Interviewer: An exposed phenylalanine sits on a helix of our target, the AAA-type core domain of a bacterial ATPase, and a 90-residue minibinder is modelled against it.

The target sequence is: MGKIEGVSIKNFGPLKDIVMGKTHSKQEAVALNNVTAIIGPSGNGKSTLADAFGFLADCLELGVEAACDEKNRGGFQQIRSQGVVEPISFELYYRESSNTRPITYELMIDEDKTGRPYIKEERLRQRVEKRGWSLSFLYLQNGKGYARESI

The starting binder is: MSKALAEILRKRRKYYEKDGKKFGDKYAKILTAIFGALKLLAAILSADDDTDYEINDIDVDSDGNVEVKVTDDNGNEKEFKLDLDSKEEQ

Here is the predicted structure of the unmutated complex.
Amino acid sequence: MGKIEGVSIKNFGPLKDIVMGKTHSKQEAVALNNVTAIIGPSGNGKSTLADAFGFLADCLELGVEAACDEKNRGGFQQIRSQGVVEPISFELYYRESSNTRPITYELMIDEDKTGRPYIKEERLRQRVEKRGWSLSFLYLQNGKGYARESI
Amino acid sequence: MSKALAEILRKRRKYYEKDGKKFGDKYAKILTAIFGALKLLAAILSADDDTDYEINDIDVDSDGNVEVKVTDDNGNEKEFKLDLDSKEEQ
């Protein structure tokens, strides 16, 4: 049984920079399953977090362009946080078991010069050392990428 | 084999096949696990606007089953499950 130990969301609606648990750069943070992780009623955090998770799931299932048009979202410019030009960014920190090195999934979504959403970066990587080295299973950047069958 | 996994693989193959090795089974399983977790988390967080949850555990397996354990604002522990192979809630 694997575990998701961290989630990071940047530039999605009101969620400008949310980090819960571990990330690739903050692997010493407390894992999600050991933290009071939650968005209280301070504004619309809970429903916006649900929307962010649903959006990322739709990106995985439908592709980023279709996801931006689903569920009355209004397109990439409506979905990205107001006042920013940086990509919408997601990161998940995952372990296949307690004895495995952590895996990080990353998705960055931006718009091209015509305003169409595209994958700026997608990456699935695993640390091979306690600190330092990672190997990418999946790495797409600006429409070019590669995948490996295993590490 | 999950139908959700097959669809995720199908959509991902077109991005990667011309520039690298073929898409492997391991990252398809990881992407499916992530997809299942996101679907279940979205459902949990949107289902009851009056209840705040502490997310205690997000467990995923290689078959696409997802379990999320939470504590509600009364201190009660709850568990939610999703099976990607069947047409369940979400």

How do they meet?

Designer: The binder's second helix runs past that residue, target Phe53, and along a largely hydrophobic surface. Its first helix lies near target Glu61 and Glu122, and its first strand pairs with the target's N-terminal strand. All structures and effects here come from computational prediction, with nothing measured. Each design is compared with the template, the best binder so far.

Interviewer: What does F23Y/L45K do?

Designer: It is predicted to leave binding about the same, so the template stays. In the binder's loop, Tyr23 gives up the phenylalanine's contacts with target Leu138 and Ala147. On the second helix, Leu45 touches target Lys46, Leu49, Ala50 and Phe53, while lysine keeps only Ala50. These losses cost surprisingly little.

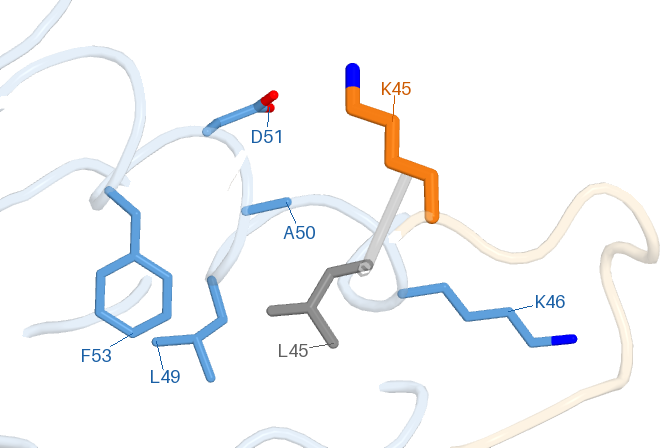
L45K beside target Lys46, Leu49, Ala50 and Phe53, with the old side chain gray, the new one orange and target residues blue. In every panel, a dashed line is a polar contact in that particular model; a bond that most other predictions lack is treated as absent in the text.

Interviewer: And E7R/K11R/L38A?

Designer: This design is predicted to strengthen binding and becomes the template. On the first helix, Arg7 forms a salt bridge with target Glu61, replacing a like charge that had no steady contact. Arg11 keeps the lysine's hydrogen bond to the Glu61 backbone and adds one to neighboring Leu62. On the second helix, Ala38 lets go of target Phe53 but still touches Leu56 and Ala57. Better charge matching plausibly helps, though no mutation is isolated.

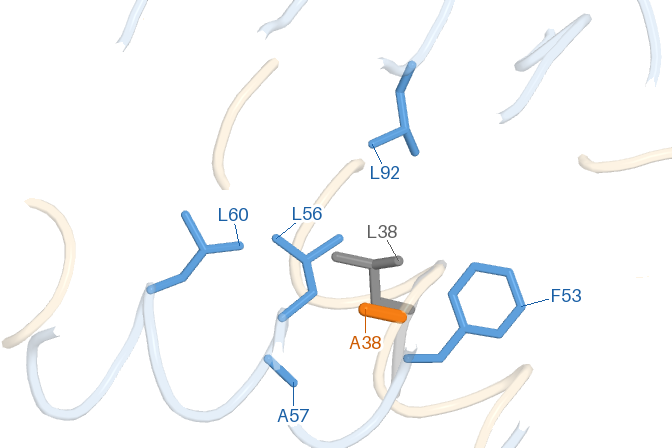
L38A among target Phe53, Leu56, Ala57, Leu60 and Leu92.

Interviewer: How about Y27I/F35Y, both on the second helix?

Designer: Predicted binding hardly moves, and neither is kept. Ile27 trades the tyrosine's hydrogen bonds to the backbone of target Phe137 and Arg148 for packing against Leu124 and Leu138. Tyr35 keeps the phenylalanine's contacts and adds a hydrogen bond to target Glu61. Gains and losses may cancel.

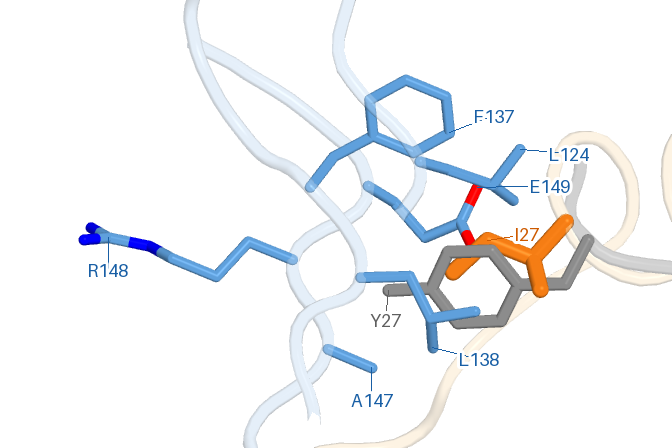
Y27I with target Leu124, Phe137, Leu138 and Arg148.

Interviewer: What comes of A4H/F23L?

Designer: No real change is predicted, and the template stands. His4, on the first helix, adds a hydrogen bond to target Glu61 where alanine only packed, but binder Arg11 loses its bond to that residue's backbone. Leu23 only grazes target Ala147, which the phenylalanine rested against.

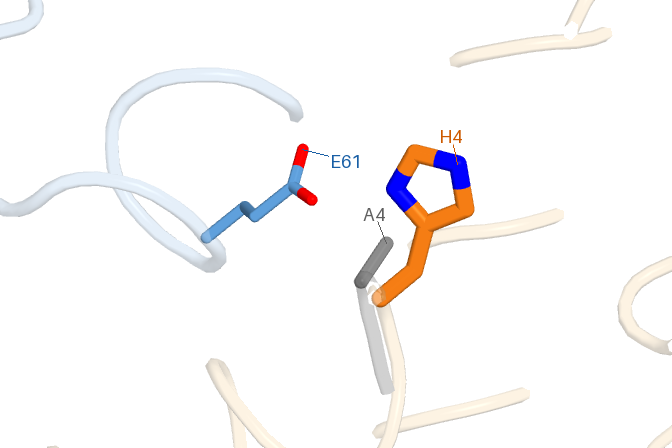
A4H next to target Glu61.

Interviewer: And R7H/Y27I/E54Y?

Designer: The prediction is again about level, so these are dropped. His7 loses the salt bridge to target Glu61. Ile27 again exchanges the tyrosine's hydrogen bonds for hydrophobic packing, while the binder's backbone there bonds to target Glu149. Tyr54, on the strand, settles against target Thr36, which glutamate scarcely reached. The new contacts may offset the lost ones.

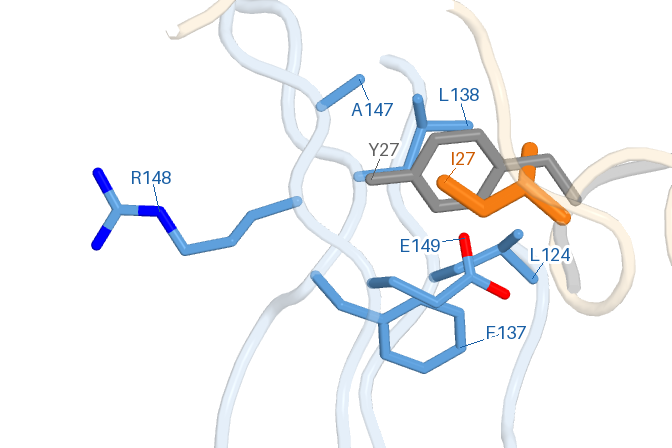
Y27I alongside target Leu124, Phe137, Leu138 and Glu149.

Interviewer: What happens with R11N/L45I/D57V?

Designer: They are predicted to weaken binding greatly and are discarded. Asn11 appears too short for the arginine's hydrogen bonds to the backbone of target Glu61 and Leu62. On the strand, Val57 gains a backbone bond to target Gly2 but gives up the aspartate's salt bridge with Lys3. Ile45 keeps most of the leucine's packing, so I suspect the polar losses.

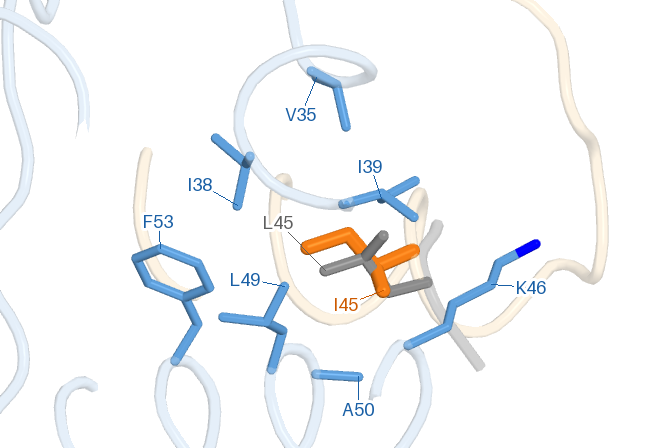
L45I near target Ile39, Lys46, Leu49, Ala50 and Phe53.

Interviewer: And F23Y/L41S/D57S?

Designer: This set is predicted to impair binding severely, so the template holds. Ser57 cannot make the salt bridge with target Lys3, and Ser41, on the second helix, offers target Phe53 less hydrophobic surface than leucine. Tyr23 adds contact with target Arg148, while binder Tyr16 loses packing around target Leu140. Any of the losses could contribute.

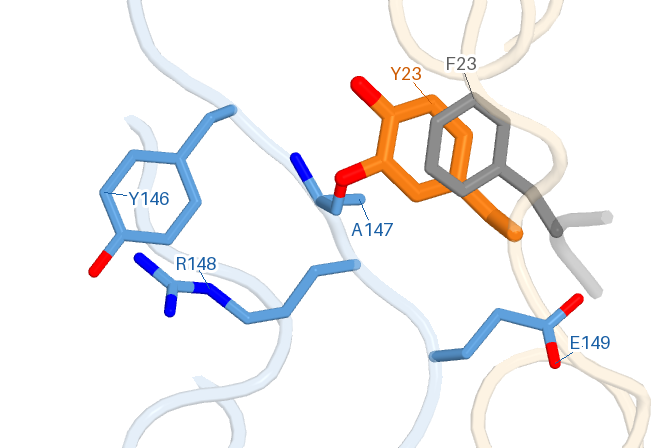
F23Y beside target Tyr146, Ala147, Arg148 and Glu149.

Interviewer: What about K26R/L31Y, on the second helix?

Designer: The pair is predicted to improve binding, giving a new template. Arg26 keeps the lysine's hydrogen bond to target Gln126 while reaching Glu96 with a salt bridge, Phe137 by packing and the Glu149 backbone with a hydrogen bond. Tyr31 retains the leucine's contact with target Tyr105, adds Leu60 and hydrogen bonds to Glu122. Both seem suited to places where hydrophobic surface meets acidic residues.

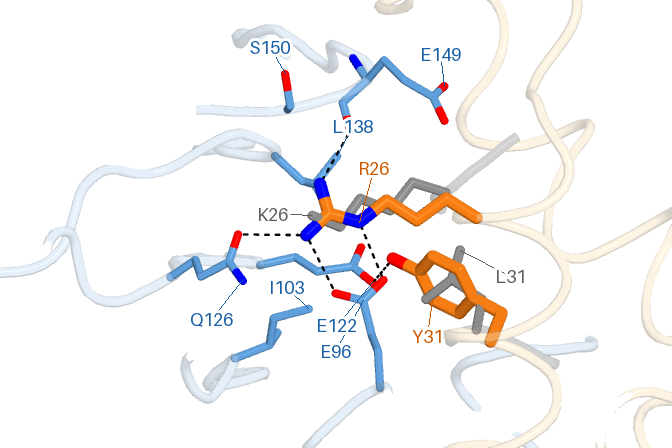
K26R/L31Y with target Glu96, Glu122, Gln126 and Glu149.

Interviewer: Where does Y27R/E54M lead?

Designer: To much the same predicted binding, so neither is adopted. Arg27 reproduces the tyrosine's hydrogen bonds to the backbone of target Phe137 and Arg148, suggesting that a ring is optional here. Met54 touches target Thr36 in place of Asn34.

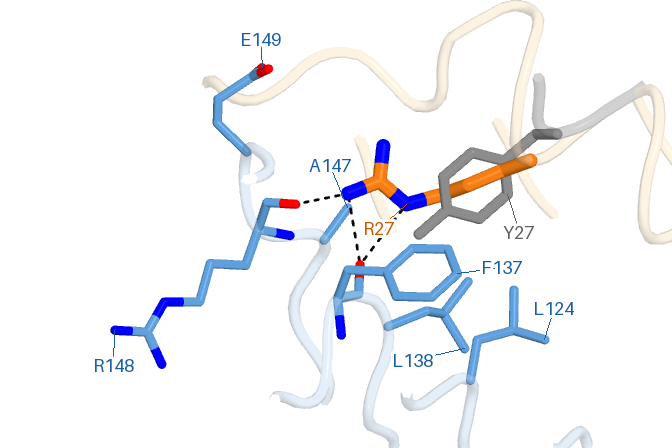
Y27R against target Phe137, Leu138, Ala147 and Arg148.

Interviewer: And R11Y/R26L/I55Y?

Designer: This is predicted to weaken binding sharply and is set aside. Tyr11 touches target Gly63 and Ile119 but loses the arginine's backbone bonds. Leu26 keeps only target Phe137, having no polar group for Glu96, Gln126 or Glu149. Tyr55, on the strand, is as loosely engaged as isoleucine. Losing the arginines is the likeliest cause.

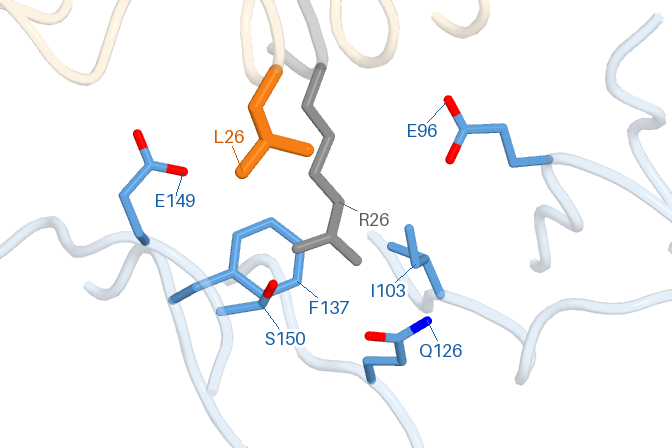
R26L near target Glu96, Gln126, Phe137 and Glu149.

Interviewer: How does I8F/L41F/D57N fare?

Designer: It is predicted to impair binding heavily, and the template is unchanged. Phe8, on the first helix, keeps target Leu60 but loses Glu61. Phe41 adds target Val7 to its Phe53 contact. Asn57 reduces the salt bridge with target Lys3 to a hydrogen bond. Lost charge may matter, although the larger rings could also disturb the fit.

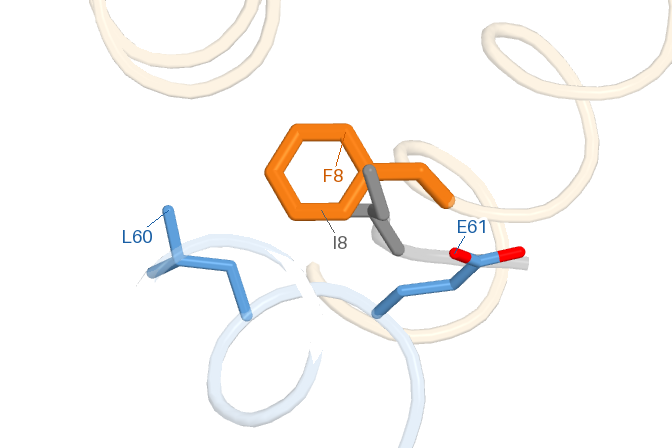
I8F by target Leu60 and Glu61, with the old binder overlaid on the new pose.

Interviewer: And I34F/N56W?

Designer: These are predicted to weaken binding and are not kept. On the second helix, Phe34 adds target Tyr94 and Leu124 to the isoleucine's Leu92 and Tyr105. On the strand, Trp56 only brushes target Leu32, as asparagine did. Binder Arg26 loses its bond to target Glu149. The contacts don't clearly explain the decline, though crowding is possible.

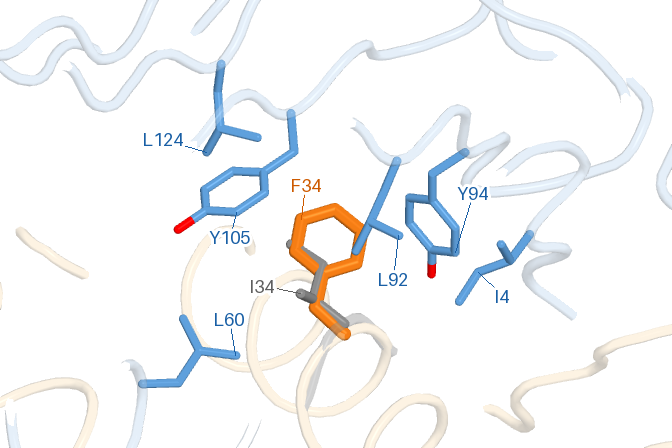
I34F among target Leu92, Tyr94, Tyr105 and Leu124.

Interviewer: What does Y15Q/D48Q change?

Designer: Little in predicted binding, so the template remains. Gln15, on the first helix, still touches target Leu140 but lacks the tyrosine's bond to the Gly143 backbone. In the loop, Gln48 loses a backbone bond to target Lys46. Neither bond looks essential.

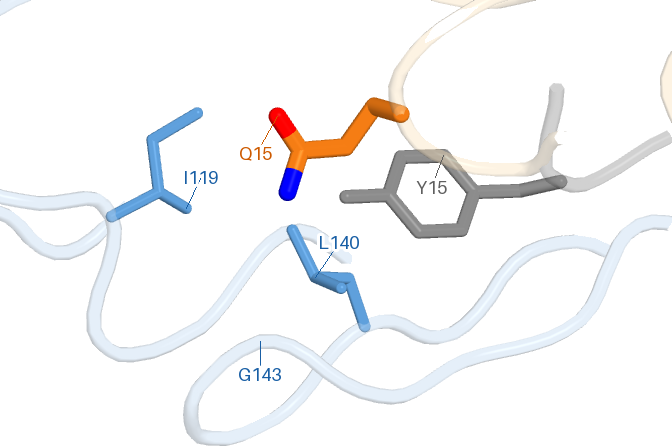
Y15Q near target Ile119, Leu140 and Gly143, with the old binder superimposed on the new pose.

Interviewer: And I55M/D59M/D61K, along the strand?

Designer: That combination is predicted to impair binding and is dropped. Met59 exchanges a salt bridge with target Lys3 for packing on Met1. Met55 stays marginal, and Lys61 loses the aspartate's faint touch on target Met1. A less acidic strand may suit Lys3 poorly, but binder Arg26 also loses contacts, so the cause is uncertain.

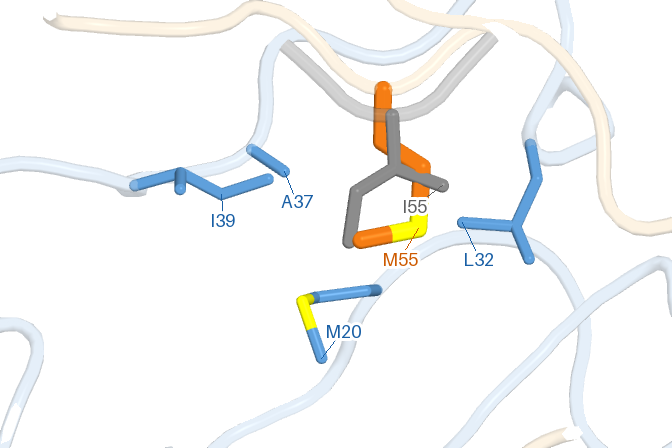
I55M with target Met20, Leu32, Ala37 and Ile39.

Interviewer: How about Y16F/E17K/I34T?

Designer: Binding is predicted to hold steady, and we keep the template. Phe16, on the first helix, retains target Ala147 and adds Leu138. Loop position 17 has no steady contact either way. Thr34 preserves the isoleucine's contacts and adds target Leu60, so a smaller branched residue seems acceptable.

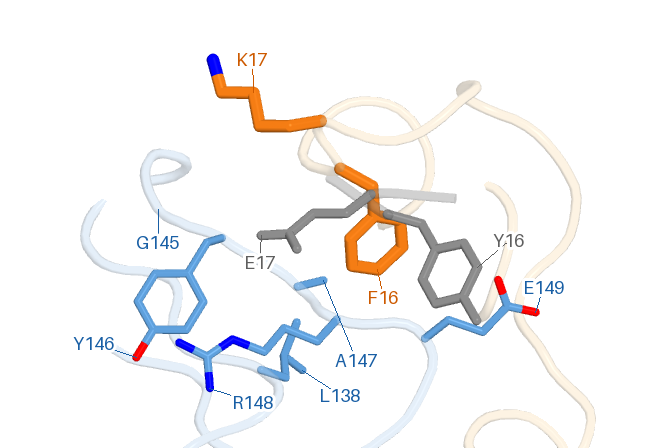
Y16F/E17K near target Leu138, Gly145, Tyr146 and Ala147.

Interviewer: And F35K/A38F/D61M?

Designer: They are predicted to weaken binding markedly and are discarded. Lys35 loses the phenylalanine's contact with target Ala57. Phe38 reaches target Ile4, Val7, Phe53 and Leu92, far beyond alanine, and Met61 settles on target Met1. Meanwhile, binder Ala4 and Arg7 lose packing on target Glu61. Bulk at 38 may shift the helices, or lysine may suit its hydrophobic surroundings badly.

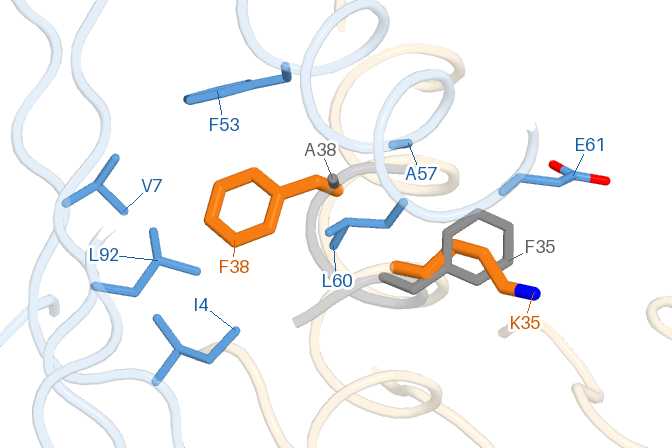
A38F/F35K among target Ile4, Val7, Phe53, Ala57, Leu60 and Leu92.

Interviewer: What about Y27H/A42N/E54T?

Designer: This design is predicted to strengthen binding and takes over as template. His27 keeps the hydrogen bonds to the backbone of target Phe137 and Arg148, while releasing Leu124. On the second helix, Asn42 retains the alanine's contact with target Phe53, adds Gly54 and hydrogen bonds to the Ala50 backbone. Thr54 touches target Asn33 instead of Asn34. Binder Arg12, Tyr16 and Tyr31 also engage target Glu122 more, so the gain may be shared.

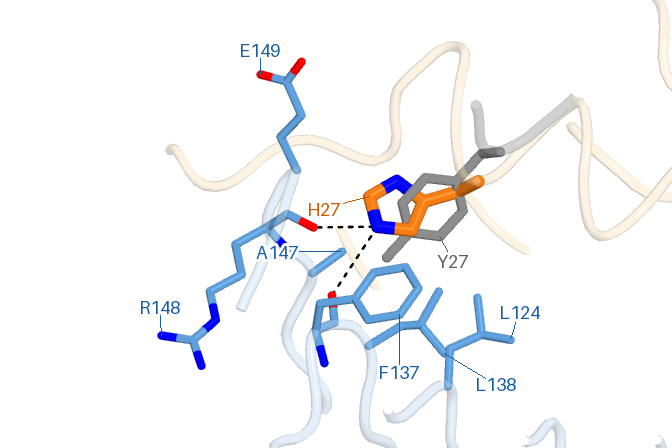
Y27H beside target Leu124, Phe137, Leu138 and Arg148.

Interviewer: And I8V/D57E/D59Y?

Designer: No clear difference is predicted, and the template stays. Val8 keeps the isoleucine's contacts with target Leu60 and Glu61. Tyr59 swaps its salt bridge for packing on target Met1 and Lys3, while Glu57 preserves the bridge to Lys3. An acid at 57 may be enough.

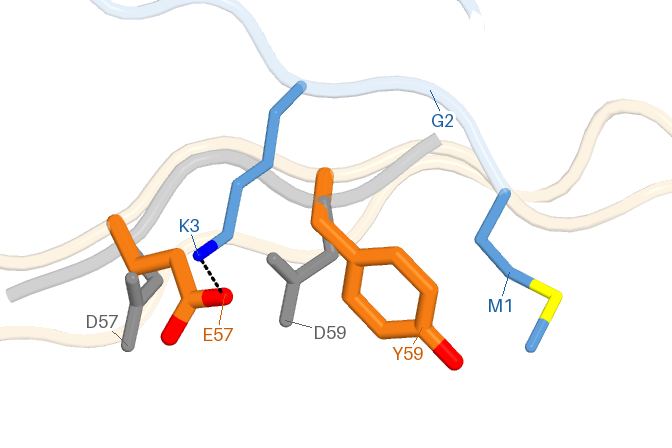
D59Y/D57E with target Met1, Gly2 and Lys3.

Interviewer: Which design is best overall?

Designer: The one carrying E7R/K11R/K26R/Y27H/L31Y/L38A/A42N/E54T. It is predicted to improve binding greatly over the start, and its interface is modelled with confidence.

Its sequence is: MSKALARILRRRRKYYEKDGKKFGDRHAKIYTAIFGAAKLLNAILSADDDTDYTINDIDVDSDGNVEVKVTDDNGNEKEFKLDLDSKEEQ

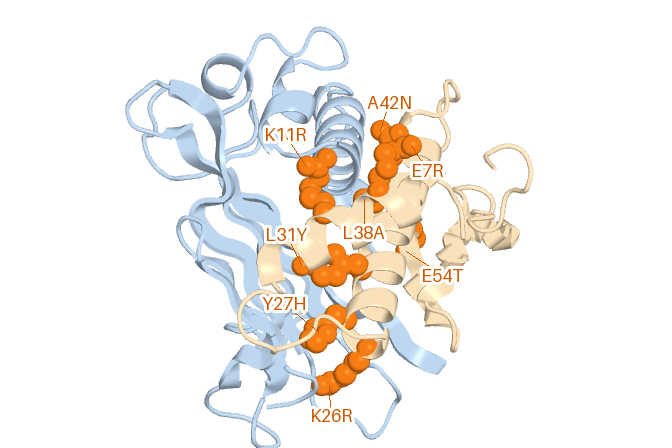
The final complex, with the target pale blue, the binder pale orange and the side chains that differ from the start as orange spheres.

Interviewer: So what does this target want from a binder?

Designer: The predictions favor a hydrophobic helix face with polar anchors around it. Binder Ile30, Ile34, Phe35, Leu41 and Leu45 cover the surface from target Leu124 to Phe53, with a small residue at 38. Arginine at 11 bonds to the backbone at target Leu62, and arginine at 26 reaches target Glu96 and Gln126. Tyrosine at 31 meets target Glu122, and asparagine at 42 meets the target's Ala50 backbone. Positions 27 and 54 tolerate variety. The strand pairs through binder Ile58 and Val60, with an acid at 57 facing target Lys3.

Since the mutations come in groups, these preferences are inferred. The predictions argue against neutralizing position 57, replacing the arginines at 11 and 26, or putting large rings at 34, 38 and 41, even when those rings touch more of the target.